The target is a DUF4166 domain-containing protein from Burkholderiales.

Target sequence: MRPPSLYETVLGARYAELAPAVQTFHCLTGAVTLHGEVETEPPATHLARVLAWCIRTPRAPTRGPIRITLNTAGTEEIWTRQFPRHTMRSTLSLHRGYLTERLGAVRLFFSLEANHAVLRMRLEGLRFLGIPCPAWLRPAVLAEESGDGDRFHFNVRASLPLLGVVAAYRGYLDLTTMERE

Starting minibinder sequence: SKFEEFLEEFGRYGLSPVAEVVGTFAAQRLAEILDEKEEKKFFKELDKNAKNAKELLEFLLKFIQ

A model of the two together, with the target as the first chain:
Amino acid sequence: MRPPSLYETVLGARYAELAPAVQTFHCLTGAVTLHGEVETEPPATHLARVLAWCIRTPRAPTRGPIRITLNTAGTEEIWTRQFPRHTMRSTLSLHRGYLTERLGAVRLFFSLEANHAVLRMRLEGLRFLGIPCPAWLRPAVLAEESGDGDRFHFNVRASLPLLGVVAAYRGYLDLTTMERE
Amino acid sequence: SKFEEFLEEFGRYGLSPVAEVVGTFAAQRLAEILDEKEEKKFFKELDKNAKNAKELLEFLLKFIQ
């Protein structure tokens, strides 16, 4: 019997409600590489562009191939997202029932929900070097994952008050392209 | 330290609260990528090229491109 994934742990019984492609994707173990297509949107403002640089998210508008490498090591998942002109690396883990994502000096805390087979990630908190983000600066985050046959779809958009969009990308991974190490 | 020095420079320009938050993130990123020699050069060029908030932002945008 395999240990549950981070997503299975956070969602519990609701995990089975997700689209099959989403369930398959988040149950992958070991070192796995997947390929697909992605579209990225540039930051909305000059300040947002500086922030994107600081947190190492894509700054260029691109459309093209994406390669995602997942490496599951104990209680952590290391995600390496290779966009056409940028590589974004983050580390996912659990903290007090939240799915956490560390991206540079930023740590994001997500709750997860399943809604009509779609995985929705809700930003519950954000810390910069351990300092909580004040409520008036709270990001608006759209983070959804869905399935369409063998395609795992993702749609991410993060914006901040007064700065506009800071990070936005959407696309899919084709589960039939899976390579294991 | 480097983080505090960069925050002091941002404070000199009287930036909005949003810009000050972005400056805090920028200070951390600079501390991650610059050694002491590069940091001195960065602040020397900043003082030379930026006299207000707009010019500070323009300097940063050129630096990070």
């Amino acid at each position: 019997m395999r240990p549950p994934s981070l997503y299975e742990t956070v969602l519990g019984a609701r995990y089975a409600e997700l689209a099959p492609a989403v369930q398959t994707f988040h149950c992958l173990t070991g070192a796995v590489t997947l390929h697909g297509e992605v579209e990225t949107e540039p930051p909305a403002t000059h300040l947002a562009r500086v922030l994107a640089w600081c947190i190492r998210t894509p700054r260029a508008p691109t459309r093209g191939p994406i390669r995602i490498t997942l490496n599951t090591a104990g209680t952590e998942e290391i995600w390496t997202r290779q966009f056409p002109r940028h590589t974004m690396r983050s580390t996912l883990s659990l903290h007090r029932g939240y799915l956490t994502e560390r991206l540079g000096a930023v740590r994001l805390f997500f709750s997860l929900e399943a809604n009509h087979a779609v995985l929705r990630m809700r930003l519950e908190g954000l810390r910069f070097l351990g300092i909580p983000c004040p409520a008036w600066l709270r990001p608006a985050v759209l983070a959804e994952e869905s399935g369409d046959g063998d395609r795992f779809h993702f749609n991410v958009r993060a914006s901040l008050p007064l700065l506009g969009v800071v990070a936005a990308y959407r696309g899919y991974l084709d589960l039939t392209t899976m390579e294991r190490e | 330290s480097k983080f505090e020095e960069f925050l002091e420079e941002f404070g000199r320009y009287g930036l909005s609260p949003v810009a000050e938050v972005v400056g805090t993130f920028a200070a951390q990123r600079l501390a991650e990528i610059l050694d002491e020699k590069e940091e001195k050069k960065f602040f020397k060029e900043l003082d030379k090229n930026a006299k207000n908030a707009k010019e500070l932002l323009e300097f940063l945008l050129k630096f990070i491109q």

All structures and binding effects described here are predictions, and none has been measured.

The binder's Q28, on helix 2, rests against the target's L129. What does Q28N do?

Result: Predicted affinity increases, and this mutant becomes the working design. N28 keeps L129 and adds target F128, perhaps because the shorter amide fits closer to that surface.

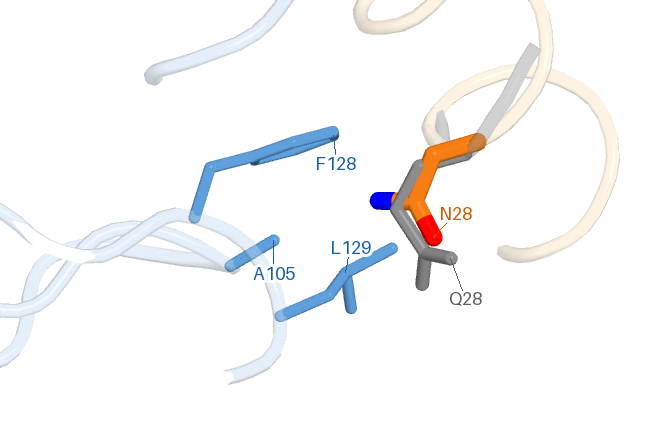
Q28N beside target A105, F128 and L129, with the old side chain gray, the new one orange and target residues blue, as in all close-ups. These views use one predicted model apiece and draw its polar contacts as dashes; the text follows the consensus of the predictions, so the two can differ.

The binder's S16 sits in a loop and has no lasting contact with the target. How does S16N fare?

Result: It scores below the working design, which stays as it is. The mutant has no reliable binding pose, and the contacts do not explain why.

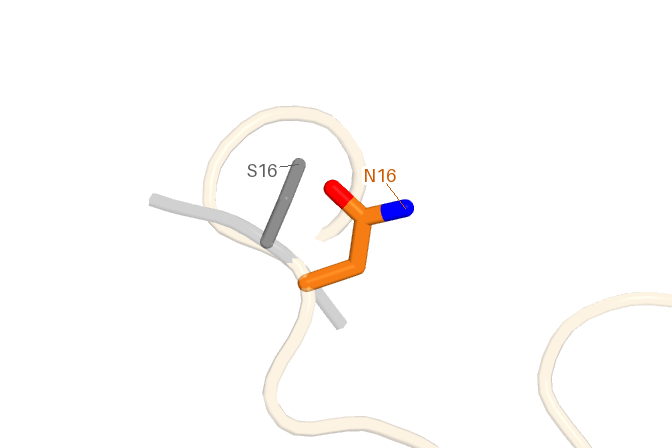
S16N overlaid on the earlier pose, with no target residue near enough to draw.

On binder helix 2, V21 touches target L137, R29 lies along target W53, C54 and the like-charged R56, and E32 forms a salt bridge with R56. What follows from V21A, R29V and E32R together?

Result: Computed binding goes down sharply, and the mutant is dropped. Its placement is uncertain. Two side chains shrink and a positive charge replaces R56's partner, so any of the three could be responsible.

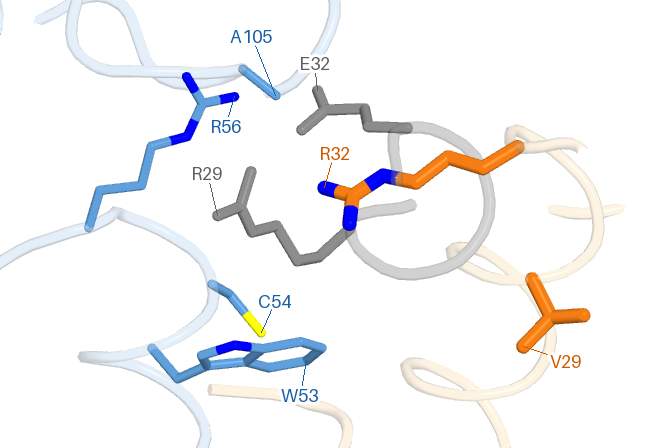
R29V and E32R overlaid on the earlier pose, with target W53, C54 and R56.

The binder's F25 meets target L51, C54, I55, V106 and F128. On binder helix 4, K54 and L60 have no consistent contact in the working design. What happens with F25M, K54E and L60F?

Result: The combination is predicted to be beneficial and is carried forward. M25 retains L51, C54 and F128, E54 makes no lasting contact, and F60 reaches target V50 and W53. Binder V18 loses target L162, and binder F63 loses W53. A flexible methionine or the added ring may improve the fit, but this mutant cannot separate them.

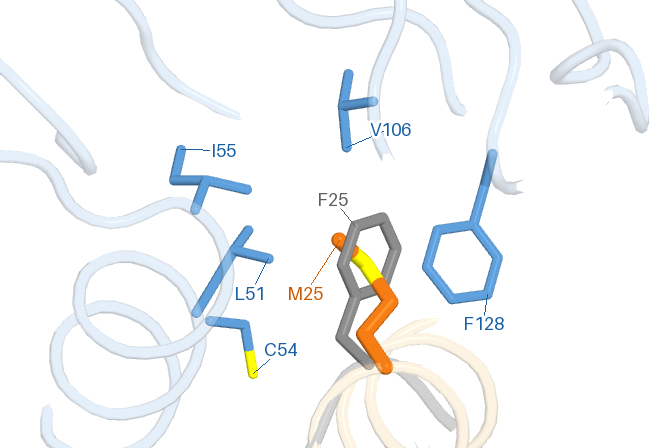
F25M among target L51, C54, I55, V106 and F128.

G23, in binder helix 2, has no side chain and no regular target contact. What is the effect of G23F?

Result: Predicted affinity increases greatly, making this the working design. F23 lies against target L47, while binder F10 leaves it. Binder V18, A19 and I64 pick up target L162, L47 and R49, respectively. The ring probably covers exposed hydrophobic surface, and replacing glycine may also steady the helix.

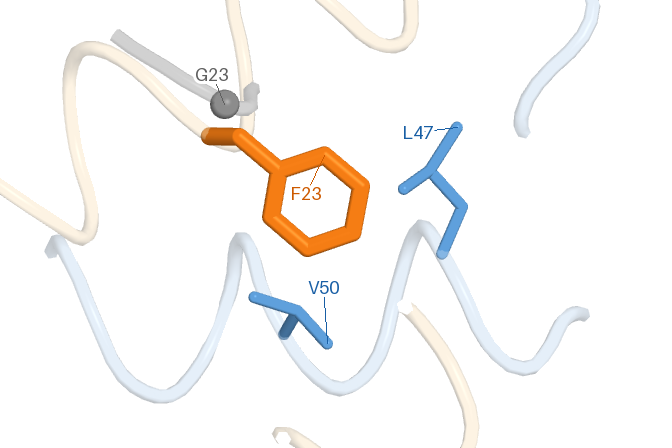
G23F with target L47 and V50.

The binder's A19 touches target L47, E32 pairs with target R56, and the terminal Q65 grazes target R59. How do A19L, E32I and Q65N fare together?

Result: The mutant scores far below the working design and is set aside. The binder shifts, none of the new residues holds a contact, and binder P17 and V18 lose target W136, L162 and L163. Crowding at position 19 or the missing salt bridge could be the cause.

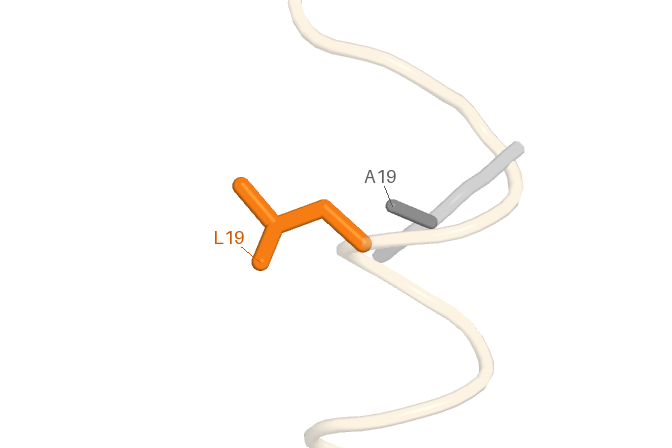
A19L with the old binder overlaid on the new pose and no target residue near enough to draw.

On binder helix 2, P17 meets target W136, M25 meets L51, C54 and F128, and A26 brushes V50, W53 and C54. What do P17A, M25Q and A26S do?

Result: They are predicted to be strongly deleterious and are not kept. No dependable pose emerges. Polar groups at 25 and 26 may suit this hydrophobic surface poorly, though losing the proline could also matter.

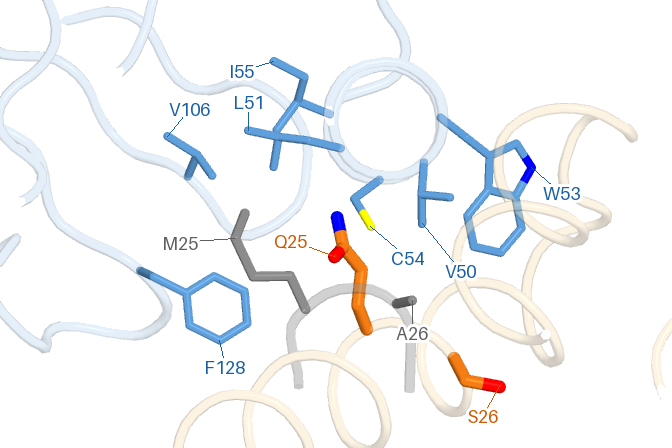
M25Q and A26S overlaid on the earlier pose, with target V50, L51, W53, C54 and F128.

Binder M25 sits against target L51, C54 and F128, N28 now touches only F128, and Q65 grazes R59. What about M25L, N28W and Q65W?

Result: Computed binding is about the same, so the working design stands. L25 contacts target C54, V106, F128 and L129, W28 contacts A105 and L129, and W65 still only skims R59. Binder V21 gains F128, while V18 loses L162. The patch seems to accept different nonpolar shapes, although gains and losses may be cancelling.

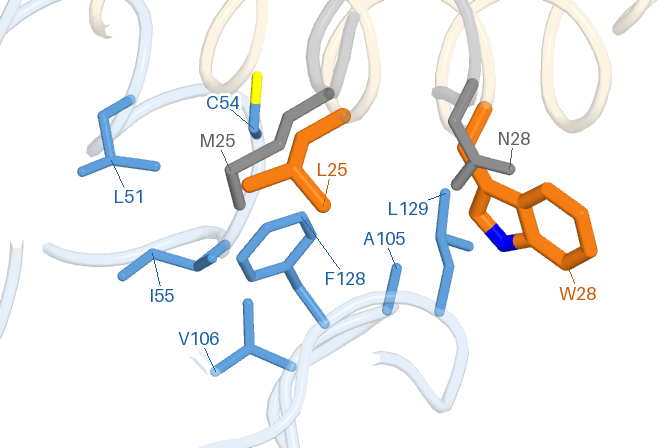
M25L and N28W with target L51, C54, A105, V106, F128 and L129.

The binder's R29 lies along target W53, C54 and R56 and hydrogen-bonds to the W53 backbone. Its charge matches that of R56. How does R29L compare?

Result: Predicted affinity decreases, and arginine stays. L29 keeps W53 and C54 but cannot make the hydrogen bond. Binder E32 also loses its salt bridge, and N28 loses target F128. These losses apparently outweigh any relief from charge repulsion.

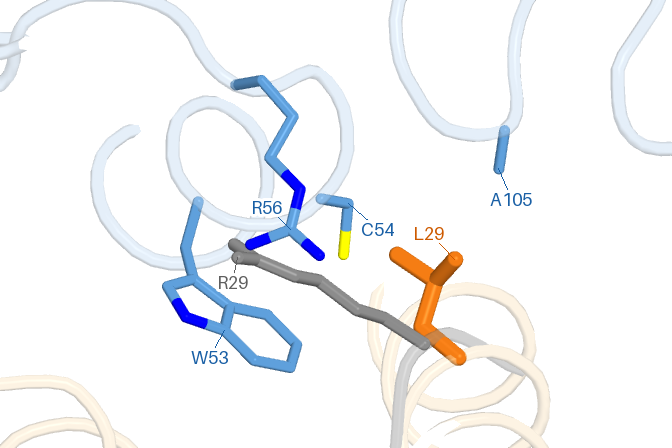
R29L with target W53, C54 and R56.

In the working design, binder F60 only brushes target V50. What happens when F60L restores the starting residue?

Result: Computed binding goes down steeply, so F60 remains. The mutant has no trustworthy pose, which so light a contact does not explain. The ring may support the binder's own packing in this version of the sequence.

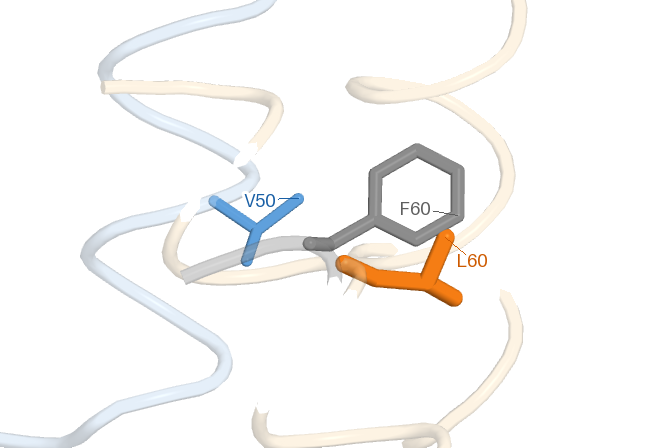
F60L overlaid on the earlier pose, with target V50.

Binder F23 rests on target L47. What does F23I do?

Result: It scores below the working design and is not adopted. I23 fails to hold L47. Binder L61 gains target V50, but N28, L57 and I64 lose target F128, H46 and R49, respectively. Isoleucine probably lacks the ring's reach, and its branching is less favorable in a helix.

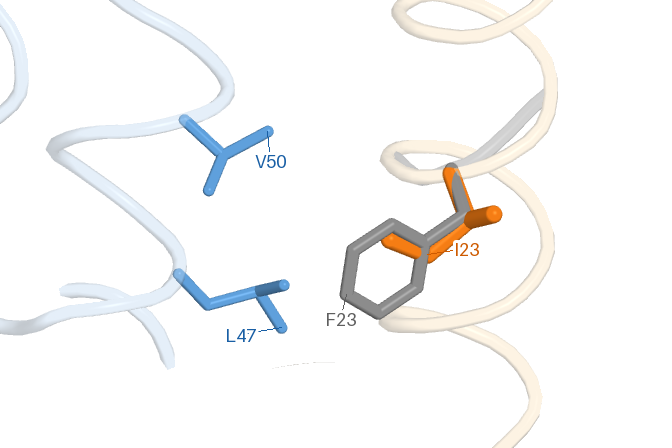
F23I with target L47 and V50.

L61, on binder helix 4, lies against target H46 and R49. How does L61K fare?

Result: The substitution is predicted to be highly deleterious, and leucine is retained. The binder's position becomes uncertain. Lysine likely sacrifices nonpolar packing while bringing a positive charge near R49.

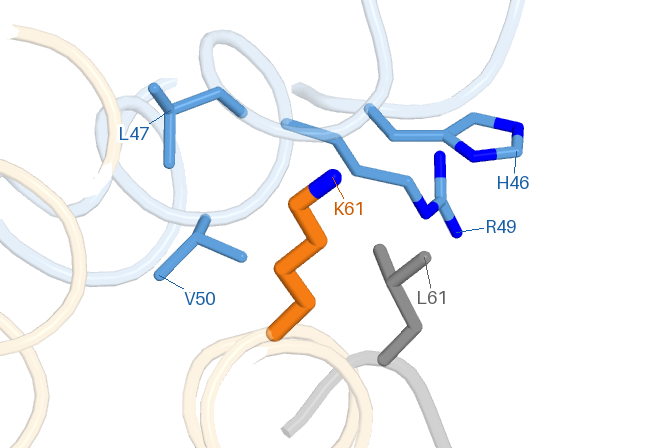
L61K overlaid on the earlier pose, with target H46, L47, R49 and V50.

Binder F60 makes its glancing contact with target V50. What is the effect of F60S?

Result: Predicted affinity decreases greatly, and the working design is unchanged. No reliable pose is found. With both leucine and serine faring poorly, the ring's bulk seems to matter more than hydrophobicity alone.

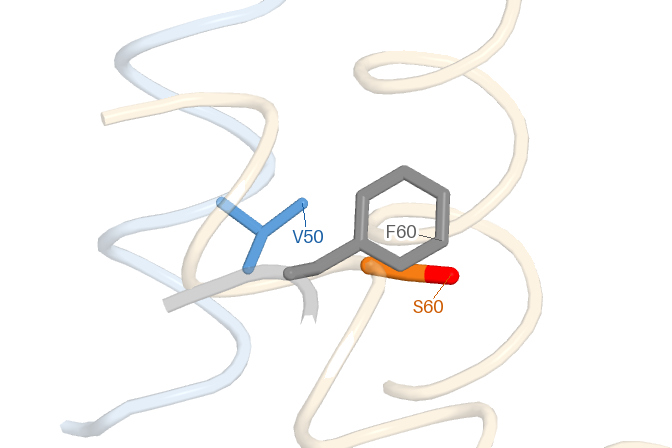
F60S overlaid on the earlier pose, with target V50.

The binder's N28 touches target F128. What follows from N28M?

Result: The substitution is predicted to be roughly neutral, and N28 stays. M28 contacts target L129 instead, binder T24 picks up F128, and binder V18 loses target L162. These exchanges may balance out.

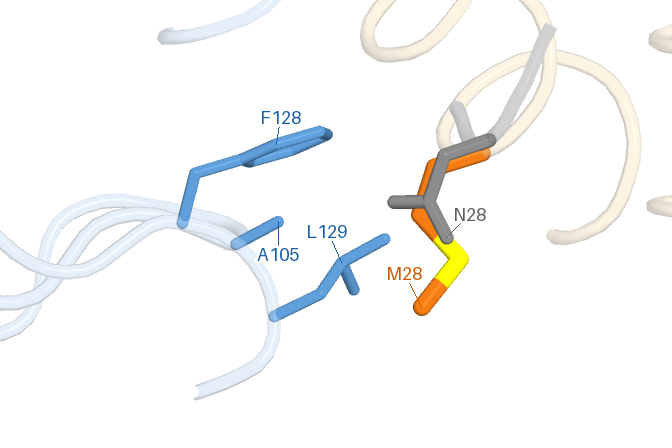
N28M with target A105, F128 and L129.

Binder A26 lightly touches target V50, W53 and C54. How does A26Q compare?

Result: It scores far below the working design and is discarded. The mutant cannot be placed with confidence. A long polar side chain probably has too little room where these helices meet.

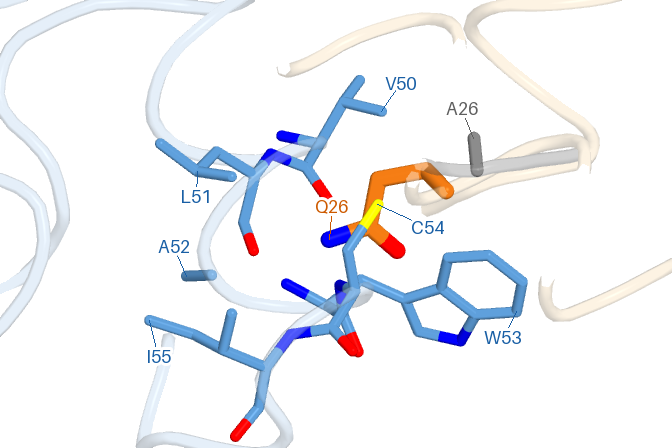
A26Q overlaid on the earlier pose, with target V50, L51, W53 and C54.

Binder F23 meets target L47, I33 meets W53, and L61 meets H46 and R49. What do F23Y, I33L and L61Q do together?

Result: Computed binding goes down a long way, and none of the substitutions is kept. The pose is again unreliable. Polarity at 61 is a plausible cause, given L61K, but the tyrosine hydroxyl or the reshaped residue 33 may contribute.

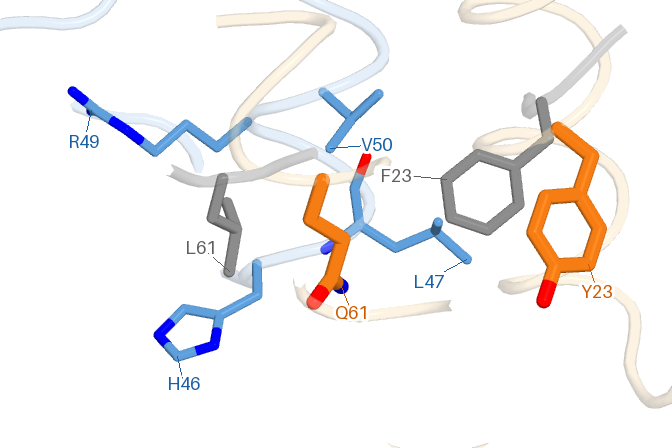
F23Y and L61Q overlaid on the earlier pose, with target H46, L47, R49 and V50.

The best design overall carries G23F, F25M, Q28N, K54E and L60F. Its predicted binding is far above that of the start, and its interface is modelled with confidence.

Final sequence: SKFEEFLEEFGRYGLSPVAEVVFTMAANRLAEILDEKEEKKFFKELDKNAKNAEELLEFFLKFIQ

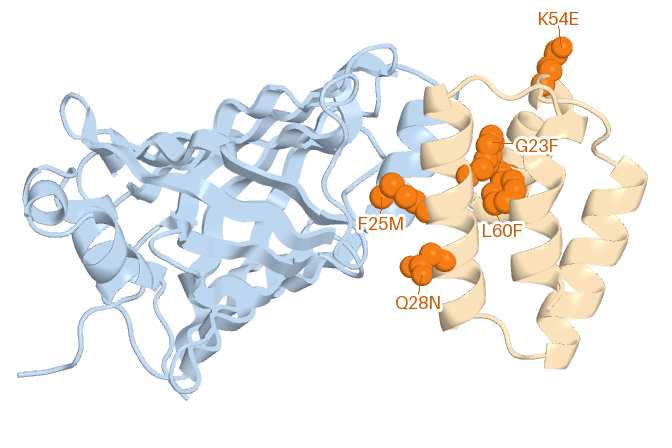
The final complex, with the target pale blue, the binder pale orange and side chains that differ from the start as orange spheres.

The predictions favor a mostly nonpolar face, built from binder helices 2 and 4, over the target's L47, V50, L51, W53 and C54. They favor phenylalanine at binder position 23 for L47, and a hydrophobic residue such as methionine at 25 for L51, C54 and F128. Alanine suits 26, phenylalanine suits 60 despite its light contact, and leucine suits 61 beside target H46 and R49. Position 28 is more tolerant, with asparagine and methionine both ahead of the starting glutamine by inference from their near tie.

At the polar edge, the favored arrangement has binder R29 hydrogen-bonded to the target's W53 backbone and binder E32 paired with target R56. Binder P17, V18 and V21 cover target W136, L162, L163 and L137, while A19, V22, L30, I33, L57 and I64 complete the face, though none of these is tested alone. The predictions argue against smaller residues at 23 or 60, a long polar residue at 26, lysine at 61, leucine at 29 and asparagine at 16. Less certainly, because the evidence comes from combined substitutions, they also disfavor a polar residue at 25 and losing the acid at 32.